Mutations in a minibinder against a DUF3617 family protein

The target is a DUF3617 family protein from Gammaproteobacteria.

Target sequence: MKIFSNLTLALLLASPSMVAYAHEEADEFCSELESFLISVKPEETRGLTLRTFWGARVEGDNIVMGSKTCEHDDYEPGKNLCSYLMEHSSTEFAGYNAKRILNCLASAPGIGQDVDIHSGSFSTTFGSPDRGALVDLDFLPDKEAGEMVLRLQADGY

Starting binder sequence: NLIKDEDGNHEIFSITRKQMVEALEEYLKNVPLTEKQRALTESILAKAKILVKQYPSTREFFDKLMGSLSDDEKILLMRVVEAYAYAHQ

The two are predicted to dock like this:
């Protein structure tokens, strides 16, 4: 009885394991991001930068096909978020990394699968008017390096 | 090869010409593939096996291989190398 009612038809159109995995991963990521944002004290500025390369180039006797770098300036909550991003980010679909962050911060239904983010600069607030952070997210190419750069910055208030 | 720093904040996915052949063979053996994915992987492997013997220069090998691959084959090759890098950490 799992595929021929309106409810089971929805389950047929989306694999339960794919839907459950995506939902669970999104919840864990948003928790890590929120922990980082909550940690930023009033009058502090904290951030991280994720750089990704997806391509191919020859370097000596090696062929480099991709890379990831996450810089956190030794800020422990940023290091924790970087550790998560290094394990769970996409090198091939760098815009997905930006979309995940935006969907955690959205107060309305998120950006769907059909939207590709190629670049952008986004700003929002997190928390309350009296205690929170001003959040800037930049997703831009570094043409000289051939990389995509995702920069998250939080200014605590 | 997956090269990581001590803190895990930097990863590079790199491969030698001989390791590329190994990576393609491992992908065929260990990864569940659709019919199309298997055909693409086998096509790339056949080309790489020939070229690795003909061209000891990494630059020449890379140029000849990439020049012979379709766009779909190039995409699959990059995924093969990523999988190899994680399997050989």
């Amino acid at each position: 009885m799992k595929i021929f009612s309106n409810l089971t038809l929805a389950l047929l159109l989306a694999s339960p394991s794919m839907v459950a995995y995506a939902h669970e991963e999104a919840d864990e990521f948003c928790s890590e991001l929120e922990s980082f944002l909550i940690s930023v004290k009033p009058e502090e500025t904290r951030g991280l930068t994720l750089r990704t390369f997806w391509g191919a180039r020859v370097e000596g006797d090696n062929i480099v096909m991709g890379s990831k770098t996450c810089e956190h300036d030794d800020y422990e909550p940023g290091k924790n978020l970087c550790s998560y991003l290094m394990e769970h980010s996409s090198t091939e679909f760098a815009g997905y990394n930006a979309k995940r962050i935006l969907n955690c911060l959205a107060s309305a239904p998120g950006i769907g699968q059909d939207v590709d983010i190629h670049s952008g600069s986004f700003s929002t607030t997190f928390g309350s008017p009296d205690r929170g952070a001003l959040v800037d997210l930049d997703f831009l190419p570094d043409k000289e390096a051939g990389e995509m750069v995702l920069r998250l910055q939080a200014d605590g208030y | 090869n997956l090269i990581k720093d001590e803190d895990g904040n930097h990863e590079i996915f790199s491969i030698t010409r001989k390791q590329m052949v190994e990576a393609l063979e491992e992908y065929l053996k260990n990864v569940p593939l659709t019919e199309k994915q298997r055909a693409l992987t086998e096509s790339i492997l056949a080309k790489a096996k020939i070229l690795v013997k003909q061209y000891p220069s990494t630059r020449e090998f890379f140029d000849k291989l990439m020049g012979s691959l379709s766009d779909d084959e190039k995409i699959l090759l990059m995924r093969v190398v990523e999988a190899y890098a994680y399997a050989h950490q």

All structures and changes in binding described here are computed predictions, and none has been checked by measurement.

1. M78P/Y86E, both in the binder's fourth helix, is predicted to improve binding over the starting design. Binder M78 lies against target W54, G55 and M65; proline keeps W54 and M65, and neighboring binder L77 now reaches M65 too. Binder Y86 only grazes target K68, E86 has no steady partner, and binder H10 loses its hydrogen bond to the K68 backbone. Proline often strains a helix, but its compact ring may let this one settle against the target, though neither mutation is tested alone. This mutant becomes the parent.

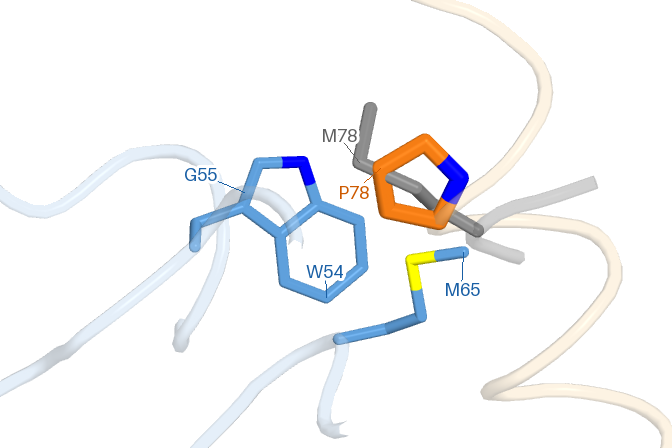
M78P beside target W54, G55 and M65, with the old side chain in gray, the new one in orange and target residues in blue. Throughout, dashed lines are the polar contacts of just the one model drawn; the discussion ignores those that don't recur across predictions.

2. I12F comes out behind the parent in the prediction. On the binder's second strand, which pairs with a target strand, I12 rests on target V64. Phenylalanine keeps that contact and adds target S67, while binder F13 gains target W54 and binder T58 hydrogen-bonds to the backbone of target D61. These additions do not explain the loss, and I12 stays.

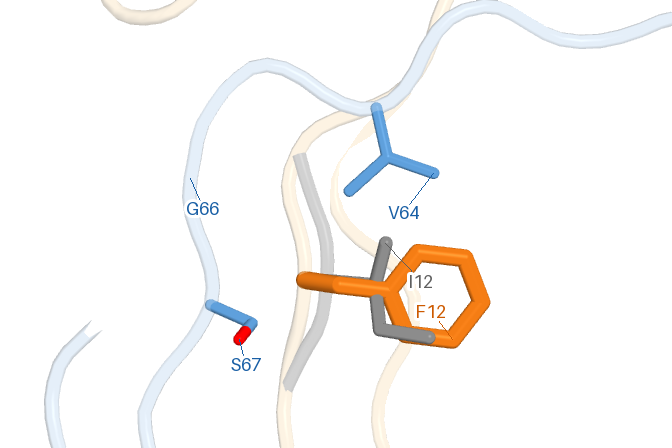
I12F with target V64, G66 and S67.

3. I15F/R59K is less likely to bind, by the model. Binder position 15 keeps its backbone hydrogen bond to target I63, and the new ring reaches target M65, while K59 in the third helix retains little of arginine's contact with target V58. Binder F13 and M20 gain contacts, but binder L77 and P78 both leave M65, and R79 stops packing against target E92. The ring may crowd the fourth helix away from M65, although the lysine could also contribute.

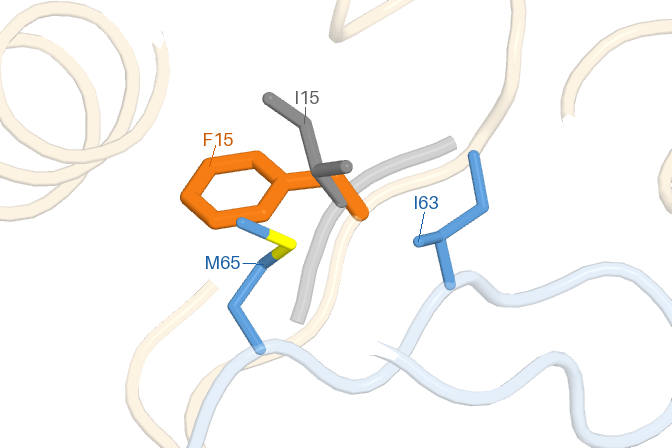
I15F with target I63 and M65.

4. E11D/S14F gives a predicted loss. Both positions are on the binder's pairing strand. Aspartate preserves the backbone hydrogen bond to target K68 and the contact with target M86, but, being a carbon shorter, no longer packs against K68. Binder F14 adds target N62 to the V64 contact that serine makes. Either the lost packing or the added bulk could be responsible, and neither mutation is kept.

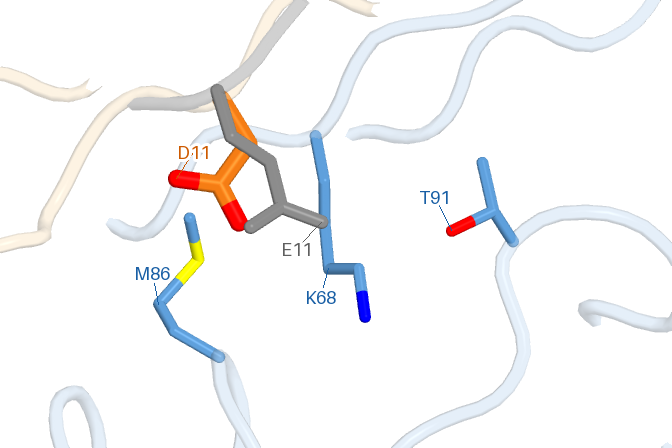
E11D with target K68, M86 and T91.

5. R59F/E82M is predicted to impair binding. Binder F59 lies on target V58 as arginine does, and binder M82 keeps target W54 while adding T91. Binder I15 and F62 also gain packing, on target I63 and M65 respectively. The contacts offer no clear cause; trading two charged side chains for hydrophobic ones may be unfavorable if they remain partly exposed to water.

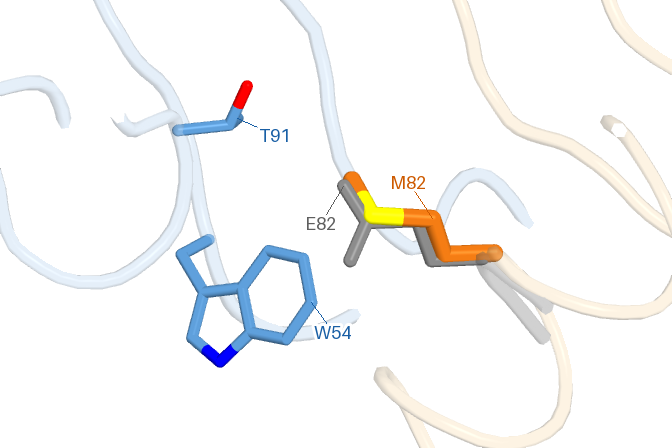
E82M with target W54 and T91.

6. N1L/F13V falls far behind the parent in the prediction. N1, in the binder's first strand, only brushes target N62, and leucine there finds no stable contact. Binder V13 retains the backbone hydrogen bonds to target M65 and G66 but loses phenylalanine's packing on G66. Glycine leaves a flat stretch of backbone that a ring can cover and a short, branched side chain cannot. That makes F13V the likelier cause, though it is not isolated.

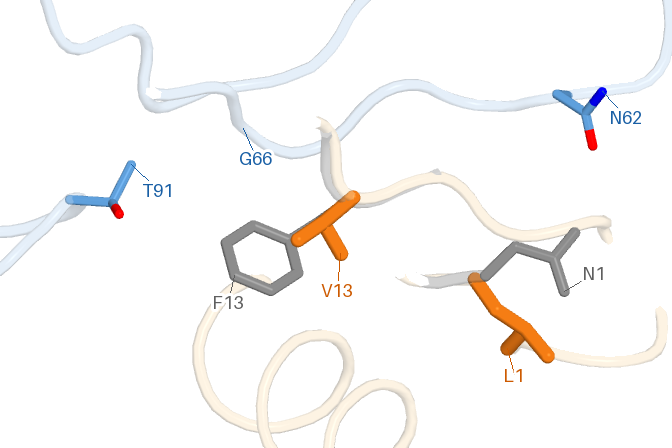
F13V and N1L with target N62, G66 and T91.

7. I15V brings a predicted gain. Valine keeps the backbone hydrogen bond to target I63, and M20 in the binder's first helix now packs against I63 as well. Valine suits a strand much as isoleucine does, and having one carbon fewer may let the surrounding residues close in on the target. This mutant becomes the parent, carrying I15V/M78P/Y86E.

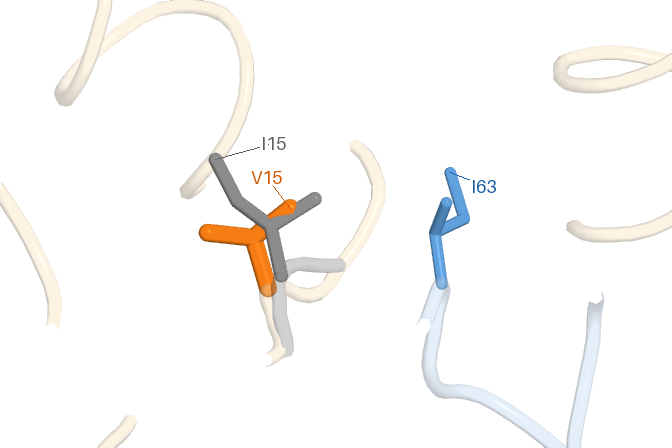
I15V with target I63.

8. D7L/F13H comes out about level with the new parent in the prediction and is not adopted. Binder loop position 7 only skims target K79 with either side chain. Binder H13 keeps the backbone bonds to target M65 and G66 and still covers G66, but lacks the contact F13 makes with target T91 in this parent. A smaller, more polar ring thus appears sufficient, and T91 seems dispensable.

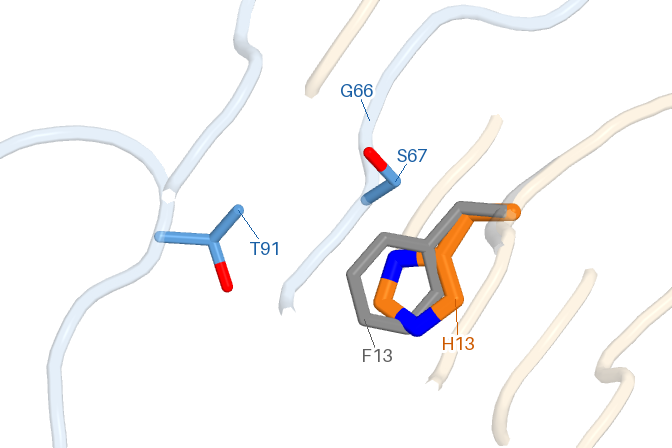
F13H with target G66, S67 and T91.

9. H10K leaves predicted binding essentially unchanged. H10, at the start of the binder's pairing strand, hydrogen-bonds to target T69, whereas lysine makes only glancing contact with target K68, T69 and M86. That hydrogen bond probably contributes little on balance, as is common when water can take its place. The parent keeps H10.

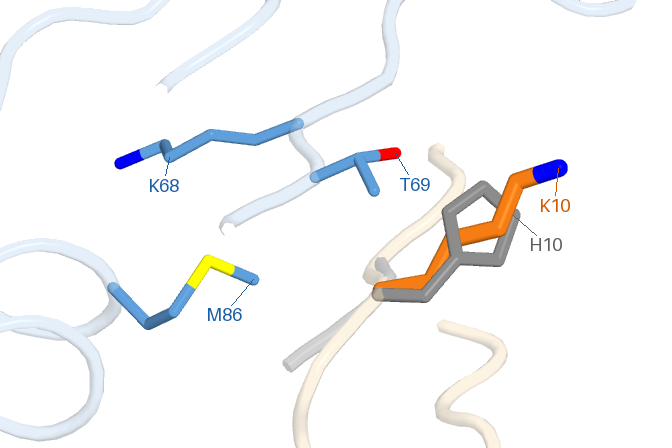
H10K with target K68, T69 and M86.

10. F13Y is about as likely to bind as the parent, by the model. Tyrosine reproduces phenylalanine's backbone bonds to target M65 and G66 and its packing on G66 and T91. The added hydroxyl gains no hydrogen bond to the target, which suggests that the ring is the useful part. F13 stays.

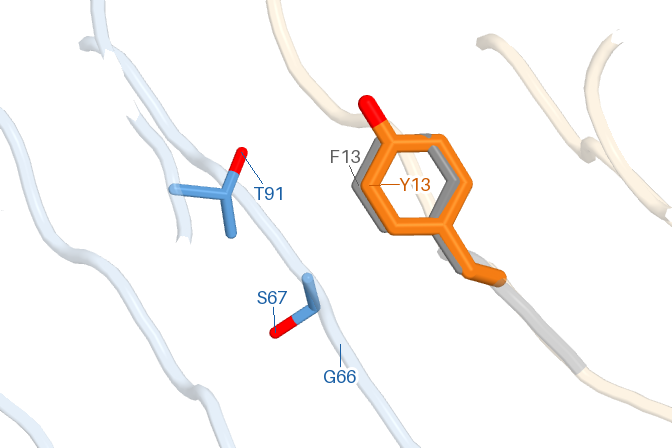
F13Y with target G66, S67 and T91.

11. F13Y/F62A produces no clear predicted change. Binder Y13 again covers target G66, this time without T91. F62, in the binder's third helix, spans target A56, V58 and I63, and alanine keeps only I63. Binder M66, a helical turn away, picks up target A56 and M65, which may compensate for the missing ring. The parent is retained.

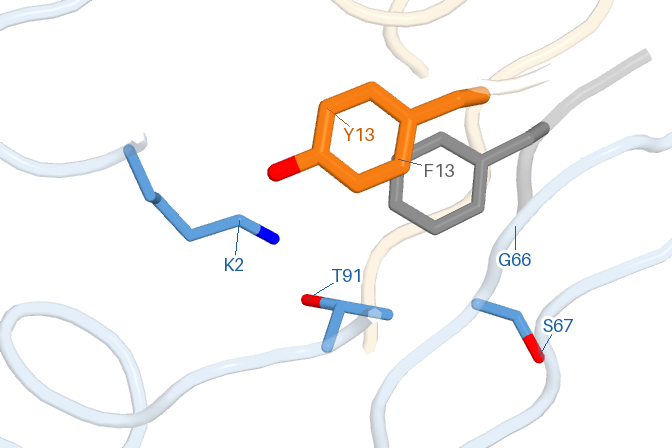
F13Y with target residues including G66, S67 and T91.

12. F62L also roughly ties with the parent in the prediction. Leucine touches target A56, V58 and I63 as phenylalanine does and adds R57, while binder M66 gains target A56. This largely hydrophobic patch seems to accept an aliphatic side chain as readily as an aromatic one. The mutation is not carried forward.

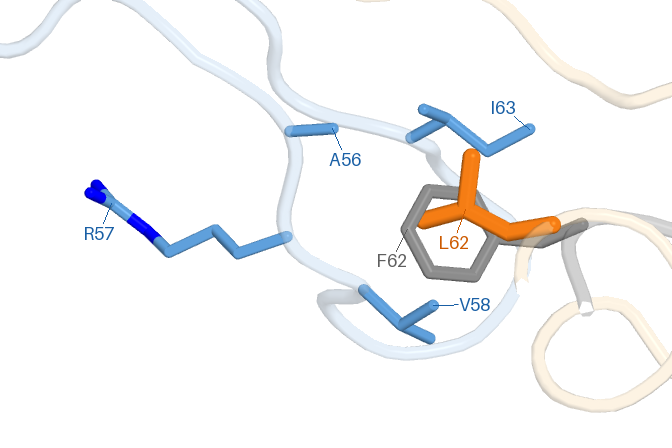
F62L with target A56, R57, V58 and I63.

13. E82Q is predicted to be neutral for binding. Glutamate and glutamine have nearly the same shape, and both lie against target W54 from the binder's fourth helix. The negative charge therefore appears unnecessary, but removing it offers no advantage, and E82 stays.

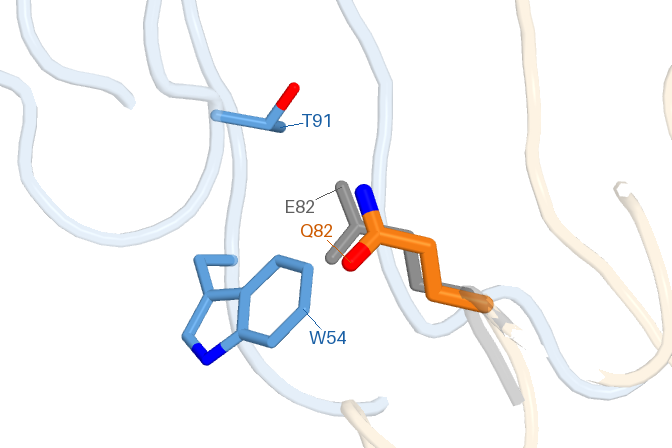
E82Q with target W54 and T91.

14. With F13L/F62Y, the binder is less likely to bind, by the model. Binder L13 keeps its backbone bonds and target G66, exchanging target T91 for packing on M65. Binder Y62 retains phenylalanine's contacts and adds a hydrogen bond to the backbone of target A56, while binder R79 stops packing on target W54 and E92. Losing the flat ring at 13 is a plausible cause, consistent with the valine, histidine and tyrosine mutants there, but a cost from Y62 cannot be excluded.

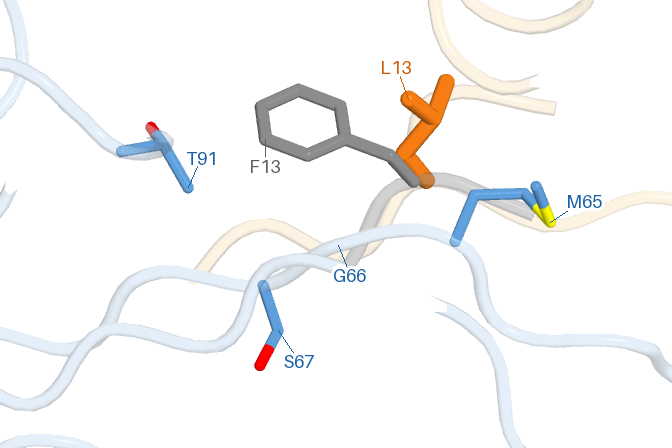
F13L with target M65, G66, S67 and T91.

15. S14D/E82A makes little difference to the prediction and is not kept. Binder D14 adds target N62 to serine's V64 contact, and even alanine at binder position 82 touches target W54. Binder P78 gains target G55, while binder F13 loses target T91 and binder R79 loses W54. Both mutated positions look tolerant of these substitutions, unless opposing effects cancel.

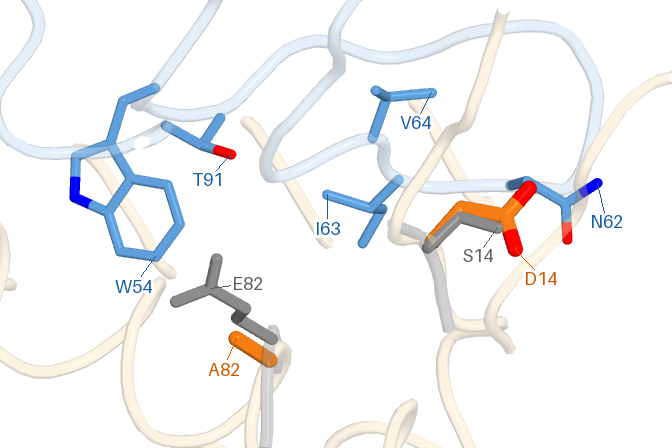
S14D and E82A with target W54, N62, I63, V64 and T91.

16. V15W/P78N results in a large predicted loss. Binder W15 keeps the backbone bond to target I63 and extends onto M65. Binder N78 gives up proline's contact with target M65 and scarcely reaches W54, while binder L77 loses M65 and R79 loses W54. Binder F13 shifts from target T91 to M65, and new contacts from binder T58 and V81 do not rescue the mutant. As with I15F, a bulky residue at 15 may displace the fourth helix, and polar asparagine probably suits this hydrophobic patch poorly; the two effects cannot be separated.

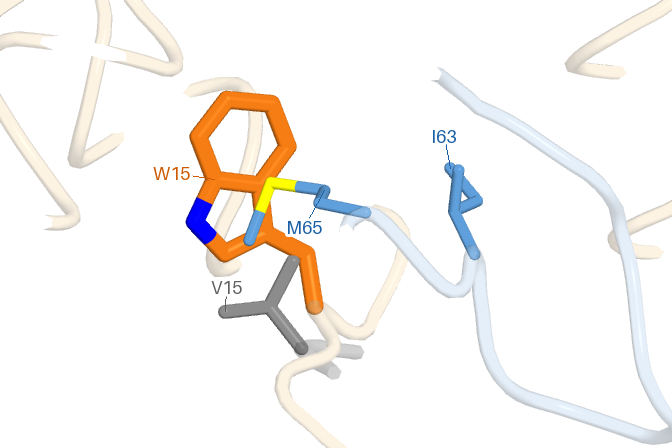
V15W with target I63 and M65.

The best design overall is mutant 7, which carries I15V/M78P/Y86E. It comes out far ahead of the start in the prediction, and its interface is modelled with confidence.

Final binder sequence: NLIKDEDGNHEIFSVTRKQMVEALEEYLKNVPLTEKQRALTESILAKAKILVKQYPSTREFFDKLMGSLSDDEKILLPRVVEAYAEAHQ

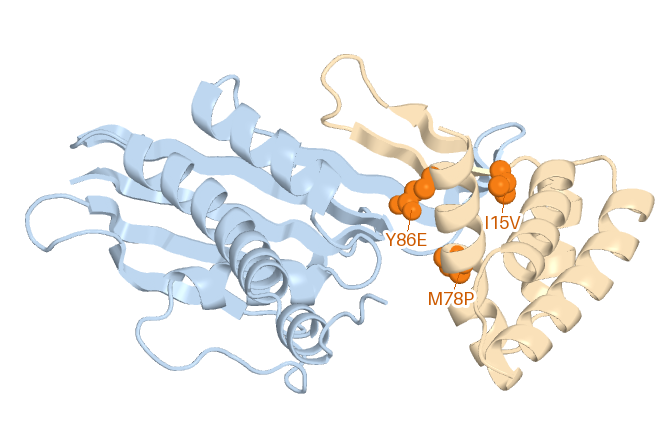
The final complex, with the target in pale blue, the binder in pale orange and the side chains changed by I15V/M78P/Y86E as orange spheres.

The predictions favor a binder that pairs a strand with the target's I63 to C70 segment, through backbone hydrogen bonds from binder positions 9, 11, 13 and 15. These bonds persist even in mutants with large predicted losses, so side-chain fit appears to decide the ranking. Binder position 13 does best with a flat ring over target G66, whether phenylalanine, tyrosine or histidine. Position 15 favors small, branched valine beside target I63, and position 12 prefers isoleucine to phenylalanine against target V64.

Next to the strand, the favored arrangement puts binder L77, P78 and V81 on target M65, and binder P78, R79 and E82 on target W54, with R79 forming a salt bridge to target E92. A compact, nonpolar residue seems to suit position 78, though proline's predicted gain is seen only together with Y86E. Binder M20, T58, F61 and F62 surround target I63, and binder R59 rests on target V58. There is latitude at binder position 10 for lysine, at 62 for leucine or alanine, and at 82 for glutamine or alanine.

The predictions argue against large aromatics at binder positions 12 and 15 and against aliphatic replacements at 13, although the evidence on 13 and 15 comes from double mutants. E11D/S14F and R59F/E82M are also disfavored as pairs. Added contacts are a poor guide by themselves, and bulk that takes the binder's fourth helix off target M65 is best avoided.